User: Which surface does this minibinder cover on its target, a bacterial SsgA family sporulation/cell division regulator?

Target: MTEMSEGIKPLSLDLRAPCLSSPGHVLDVRMGYRATDPFAVALDFSSGAGSVVWMVARDVLWHGLTEPAGDGDVRVTPDTDADGLRVVHVELTSPDGSLEVSIDAVEVSTFLRRTFDLVPTGWESDHLALDELIDSLLA

Starting binder: SEEEREQLEKFIRIAEIIIELFEKGEIDEEKYNLVLKFMFAMDAYFHLERYIPFDYSFFDEEDRERYLEFFLELREELIALLEEVENN

In silico complex, binder last:
Amino acid sequence: MTEMSEGIKPLSLDLRAPCLSSPGHVLDVRMGYRATDPFAVALDFSSGAGSVVWMVARDVLWHGLTEPAGDGDVRVTPDTDADGLRVVHVELTSPDGSLEVSIDAVEVSTFLRRTFDLVPTGWESDHLALDELIDSLLA
Amino acid sequence: SEEEREQLEKFIRIAEIIIELFEKGEIDEEKYNLVLKFMFAMDAYFHLERYIPFDYSFFDEEDRERYLEFFLELREELIALLEEVENN
Repeated sequence: MTEMSEGIKPLSLDLRAPCLSSPGHVLDVRMGYRATDPFAVALDFSSGAGSVVWMVARDVLWHGLTEPAGDGDVRVTPDTDADGLRVVHVELTSPDGSLEVSIDAVEVSTFLRRTFDLVPTGWESDHLALDELIDSLLA
Repeated sequence: SEEEREQLEKFIRIAEIIIELFEKGEIDEEKYNLVLKFMFAMDAYFHLERYIPFDYSFFDEEDRERYLEFFLELREELIALLEEVENN
């Protein structure tokens, strides 16, 4: 139990996910969540040569576990992989192309439940830290 | 409520700071990520049509112009909401 940092401990999960847009490739994915950015989950994709981070709405990932969900250039769709395991397909579209990965659905749902334990749905505004955001923008 | 009013005033202040940063061309990667954080919050509060949050490496002059237009419009909407709260 961490007495000194309960509201500020970031959550993270490291996993490997097949890249559907480049078959045969598997990406290192880090999912990250911080209470001070309560509406977003960071997806950090890396392949050894570099990494790219996408911020995805927590609610889009959550709803995408059970039905197709999308928000702009992000689409999250539930599916079953070739081995019969539940997955979510995350499709990210940029000016340079698209990235589609298949992530184990149990891993995503378990991570999101940890984020809801940290910041429950409907309580995000208590964690937004607007004064800190102002100070950081002005720095 | 008074809490609602104070929150809207801070949203307006943040939008104004962001507009100035874009007008002056003073957006670096750190500040860009703070802008994205605010955009996610505004989408959650107001169900705005979202501009796609993506890595700073994709940010260019067309995006700067689009973001500036977006925040100018957001500021006007927030001011209108504040006036409704103050008058009710």

Expert: It covers a hydrophobic helical stretch, including Leu130, Leu133 and Leu137, and a neighbouring patch around Phe39 and the strand from Val52 to Ala57. The binder's first helix lies on the helical stretch, its second spans both areas, and the following loop reaches the strand. Every structure and binding outcome here is a computational prediction, not a measurement.

User: What does the swap D55P do in that loop?

Expert: Predicted affinity is higher. Binder Asp55 meets only target Val52, while proline also reaches Trp54, and its neighbours gain contacts with target Asp73 and Pro95. Proline's rigid ring may hold the loop in a useful shape. The swap enters the parent sequence, the best design so far, on which each new round builds.

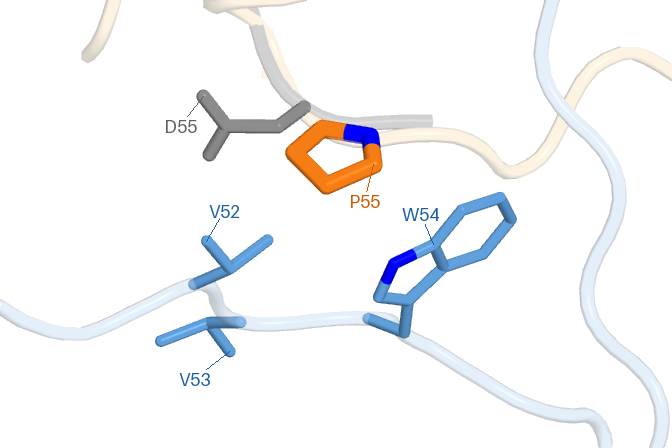
D55P beside target Val52, Val53 and Trp54, with the old side chain gray, the new one orange and target residues blue. In every panel, a dashed line is a polar contact in that particular model; the text counts only contacts that most of the models share.

User: And I14D, in the first helix?

Expert: It lowers predicted affinity. Isoleucine nestles among target Leu130, Leu133 and Ile134, whereas aspartate keeps only Ile134. Burying a charge among these oily side chains is probably costly.

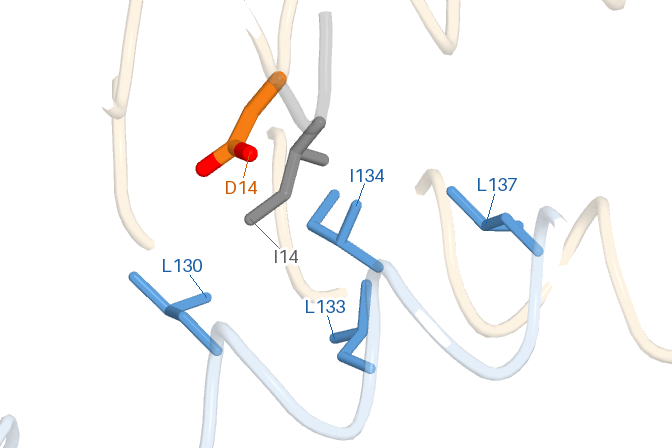
I14D with target Leu130, Leu133, Ile134 and Leu137.

User: What about P55I?

Expert: Predicted affinity drops. Isoleucine gives up proline's contacts with target Val52 and Trp54 and merely grazes Val53. The loop also loses target Asp73, Ser94 and Pro95, suggesting that hydrophobicity cannot replace proline's shape.

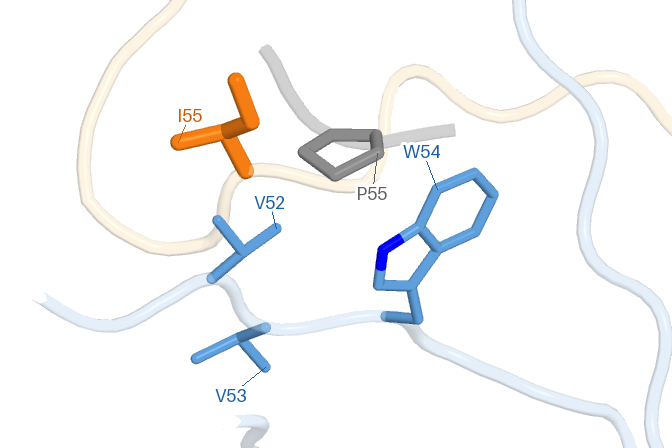
P55I with target Val52, Val53 and Trp54.

User: How do I18W and A44L fare together?

Expert: Predicted affinity is much lower. In the first helix, tryptophan meets target Leu137 as isoleucine does. In the second, leucine has less contact with target Phe39 than alanine has. The larger residues may disturb the fit, but neither is tested alone.

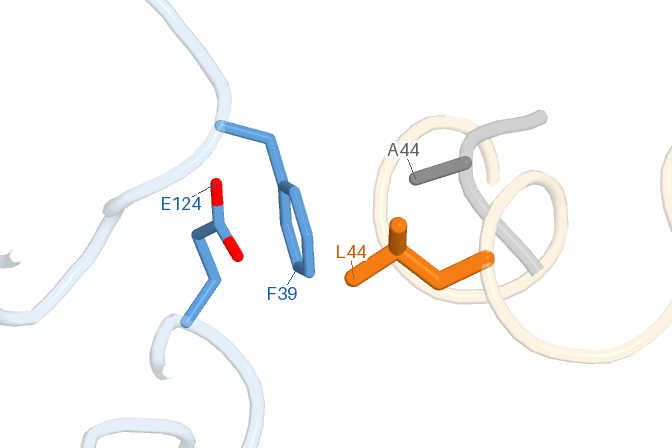
A44L with target Phe39 and Glu124.

User: What happens with F58W in the loop?

Expert: The result is lower predicted affinity. Phenylalanine lies against target Trp54, Ser94, Pro95 and Asp96, while tryptophan trades these for Val52. Its larger ring probably cannot sit in the same place.

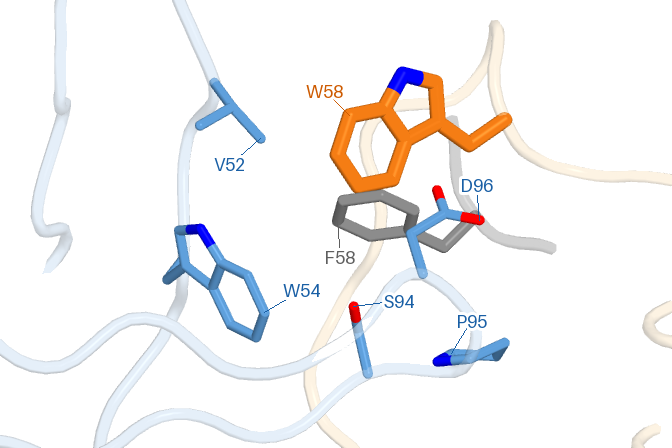
F58W with target Val52, Trp54, Ser94, Pro95 and Asp96.

User: And F40Y with A41V, in the second helix?

Expert: This pair lowers predicted affinity. Tyrosine adds a hydrogen bond to the backbone of target Met55 but loses phenylalanine's contacts with Val56 and Ala57. Valine retains alanine's partners, target Phe39 and Leu128, though its branching generally suits helices less. Either swap could be responsible.

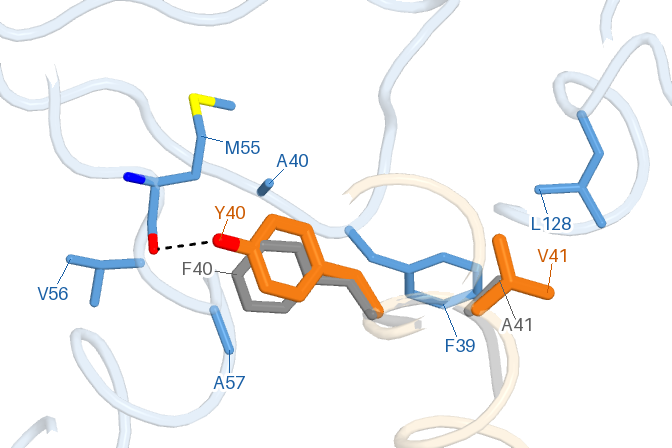
F40Y and A41V with target Phe39, Met55, Val56, Ala57 and Leu128.

User: What about I17W with F38Y, one in each of those helices?

Expert: Predicted affinity falls sharply. Tryptophan keeps target Leu137 but exchanges Leu138 for Leu133. Tyrosine keeps target Leu133, adding Leu130 and a hydrogen bond to the Leu128 backbone. Meanwhile, binder Ile18 loses target Leu137 and binder Leu34 loses target Leu133, so the added bulk may displace existing packing.

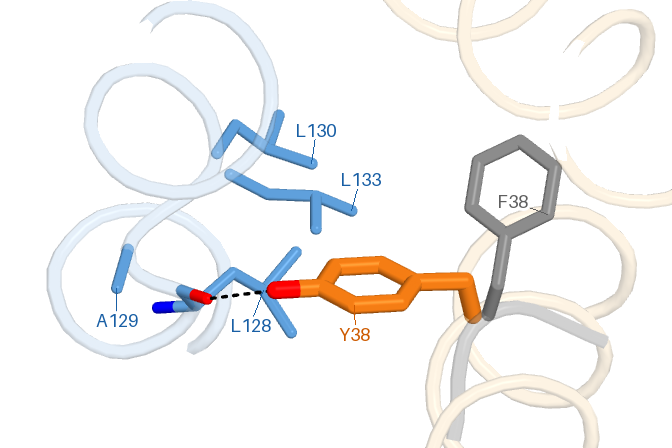
F38Y with target Leu128, Leu130 and Leu133.

User: How does P55L fare?

Expert: Predicted affinity is lower. Where proline rests against target Val52 and Trp54, leucine only skims the strand, and the loop loses target Asp73, Ser94 and Asp96. This again points to proline's backbone constraint.

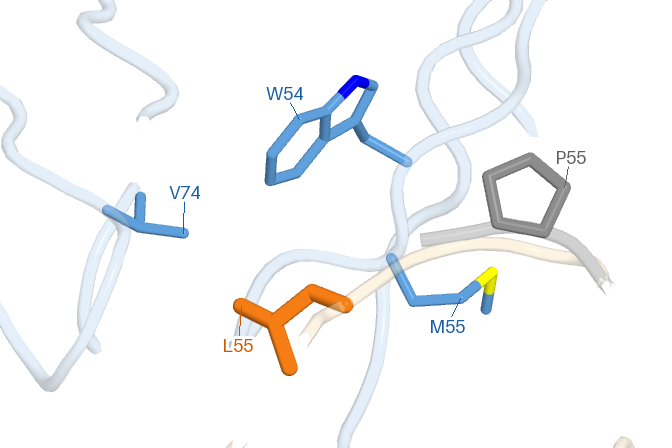
P55L near target Trp54, Met55 and Val74, with the old binder overlaid on the new pose.

User: And F40Y with A44M?

Expert: They give lower predicted affinity. Tyrosine keeps phenylalanine's contacts and bonds to the target Met55 backbone, while methionine, like alanine, meets target Phe39. Binder Asp43 comes near target Asp71, a possible repulsion also seen in the other F40Y round, but neither swap is isolated.

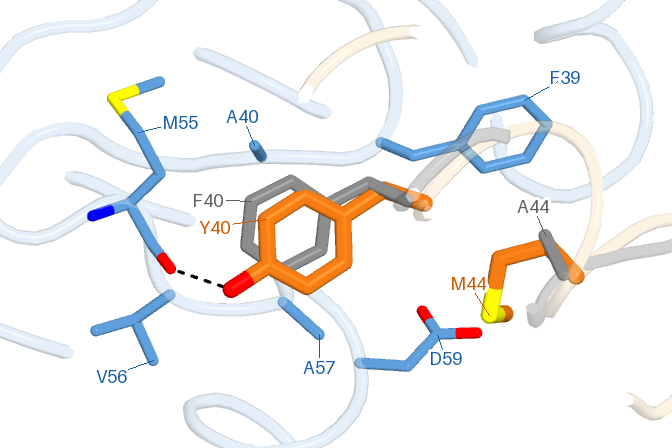
F40Y and A44M with target Phe39, Ala40, Met55, Val56 and Ala57.

User: What do K37R and F54P do?

Expert: Predicted affinity stays about level. In the second helix, arginine remains against target Thr36 and Asp37 without lysine's hydrogen bond to the Thr36 backbone. In the loop, proline largely gives up phenylalanine's contacts with target Trp54 and Pro95. New contacts elsewhere, including binder Leu36 with target Met55, may compensate. Neither swap is kept.

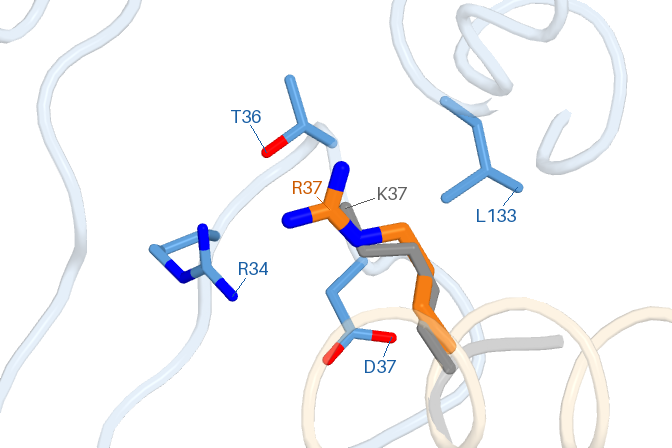
K37R with target Arg34, Thr36, Asp37 and Leu133.

User: What about R50P, Y51F and I52S, all in the loop?

Expert: Predicted affinity rises. Proline reaches target Asp71, where arginine has no stable partner, and Phe51 loses tyrosine's faint contact with target Ala57. Serine hydrogen-bonds to both the side chain and backbone of target Asp73, which isoleucine only brushes. A small hydroxyl group plausibly suits this acidic loop, though the gain belongs to the group. All three join the parent sequence.

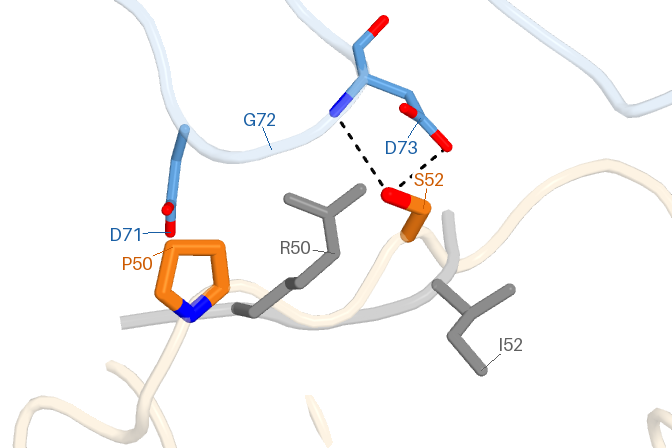
I52S and R50P with target Asp71, Gly72 and Asp73.

User: And N33Y with Y45I, in the second helix?

Expert: Predicted affinity is higher, and both carry forward. Asparagine has no lasting contact, whereas Tyr33 lies against target Met55 and hydrogen-bonds to the Val53 backbone. Binder position 45 stays in light contact with target Ser125 and Leu128, now also brushing Phe39. Tyr33's reach is an appealing explanation, but its effect is not separated.

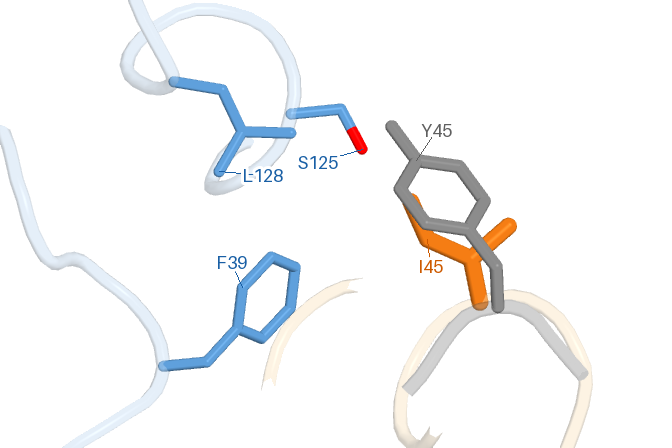
Y45I with target Phe39, Ser125 and Leu128.

User: What does F58G do?

Expert: It leaves predicted affinity about the same and is not kept. In this parent sequence, phenylalanine's only steady partner is target Ser94, so there may be little to lose. Glycine just grazes target Asp96.

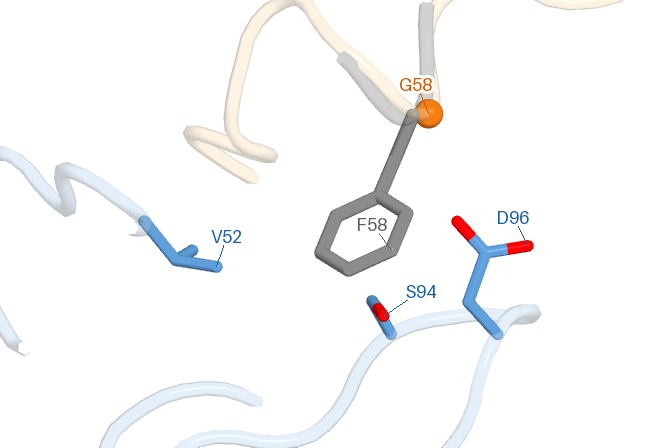
F58G with target Val52, Ser94 and Asp96.

User: And F58G together with V85A?

Expert: Predicted affinity hardly moves, so the parent sequence stands. Glycine gives up target Ser94, while position 85, in the binder's third helix, has no regular target contact with either side chain.

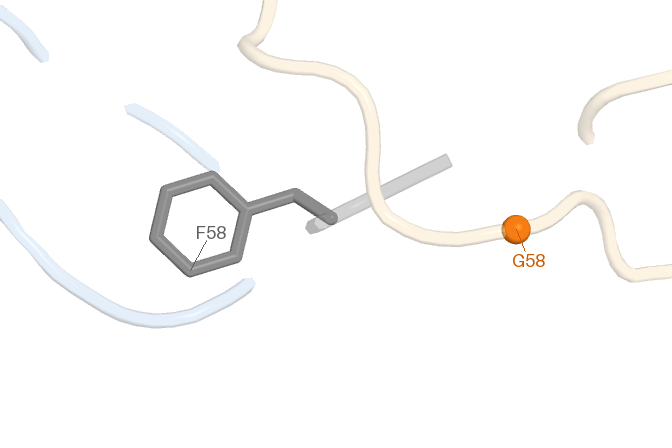
F58G with the old binder overlaid on the new pose and no target residue near enough to draw.

User: How about S52R and F54A?

Expert: There is little change in predicted affinity. Arginine replaces serine's hydrogen bonding to target Asp73 with a salt bridge and reaches Pro95. Alanine keeps target Trp54 but loses Pro95. These changes may offset each other, and neither is retained.

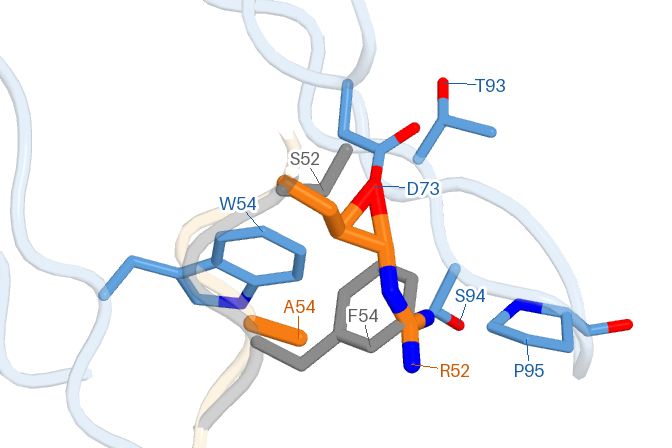
S52R and F54A with target Trp54, Asp73 and Pro95.

User: What happens with A44K?

Expert: Predicted affinity is essentially unchanged, and alanine stays. Lysine preserves the contact with target Phe39 and adds a salt bridge to Asp59. A long side chain can therefore fit, perhaps because its flexible, charged end finds a partner.

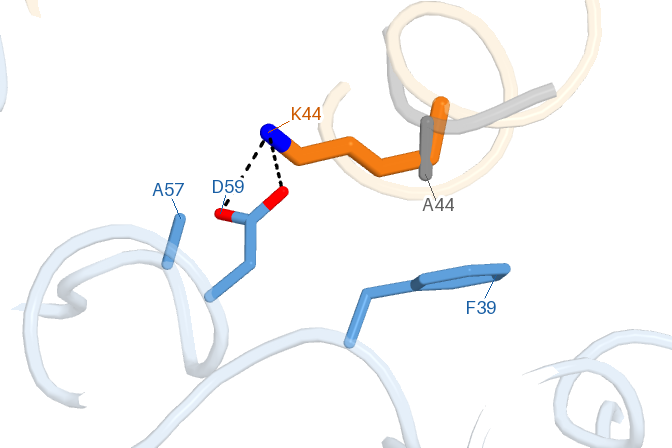
A44K with target Phe39, Ala57 and Asp59.

User: And Q7L, in the first helix, with A44L?

Expert: Predicted affinity is far lower. Glutamine lightly touches target Ser125 and Leu130, and its replacement only Leu130. Binder Leu44 still meets target Phe39, so the contacts do not explain the drop. Both A44L rounds fare badly, which casts suspicion on that swap without isolating it.

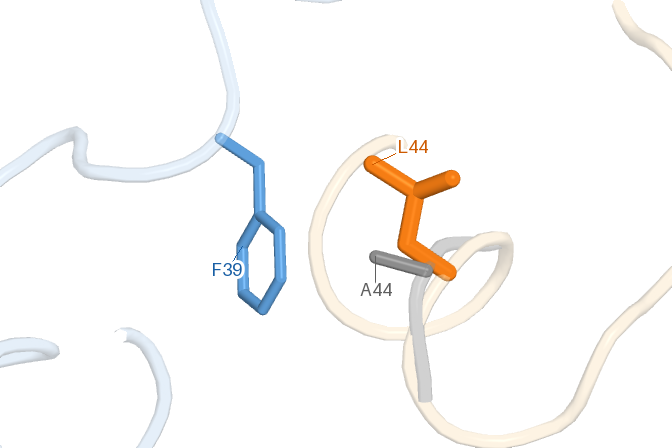
A44L with target Phe39.

User: What does L36A do in the second helix?

Expert: It lowers predicted affinity. Leucine rests against target Met55, which alanine does not reach, and binder Ser52 shifts a hydrogen bond from target Asp73 to Asp71. Lost hydrophobic cover over the methionine is the likely cost.

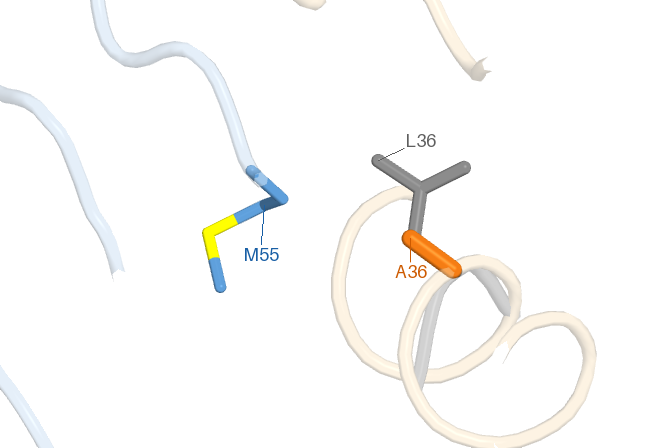
L36A with target Met55.

User: And K31R with F58L?

Expert: Predicted affinity is similar, and neither is adopted. In the second helix, arginine reproduces lysine's hydrogen bonds to the backbone of target Leu137 and Ala139. In the loop, leucine loosens phenylalanine's contact with target Ser94 and skims Asp96.

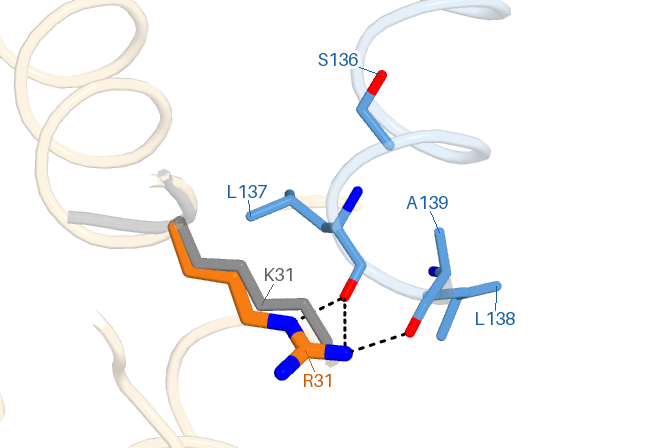
K31R with target Ser136, Leu137, Leu138 and Ala139.

User: Which design is best overall, and what does this target want?

Expert: The best combines N33Y, Y45I, R50P, Y51F, I52S and D55P, with much higher predicted affinity than the start and a confidently modelled interface.

Final binder: SEEEREQLEKFIRIAEIIIELFEKGEIDEEKYYLVLKFMFAMDAIFHLEPFSPFPYSFFDEEDRERYLEFFLELREELIALLEEVENN

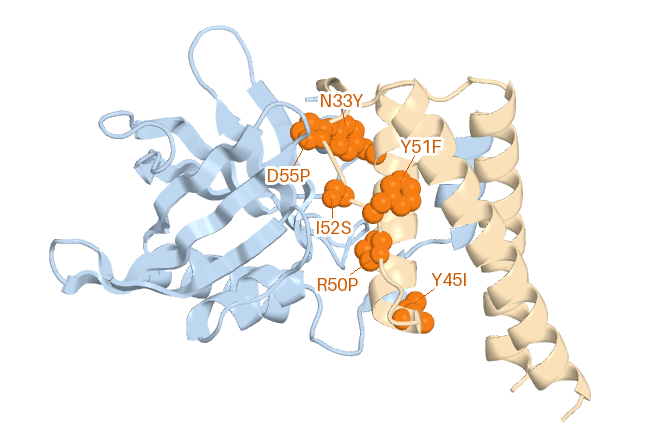
The final complex, with the target pale blue, the binder pale orange and side chains that differ from the start as orange spheres.

The predictions favor hydrophobic binder residues, including Ile14, Ile17, Ile18, Leu34 and Phe38, against the target's helical stretch, with a basic side chain at position 31 bonding to nearby backbone. Binder Leu36 and Phe40 cover target Met55, alongside Tyr33 with its backbone hydrogen bond, while binder Ala41 and Ala44 sit against target Phe39. In the binder's loop, they favor proline at 55 and a polar partner for target Asp73 at 52. Position 58 tolerates smaller residues in the final setting.

They disfavor aspartate at 14, trimming Leu36, replacing Pro55 and tryptophan at 58. Paired swaps that add bulk along the contacting helices also lower predicted affinity, even when they bring an extra hydrogen bond.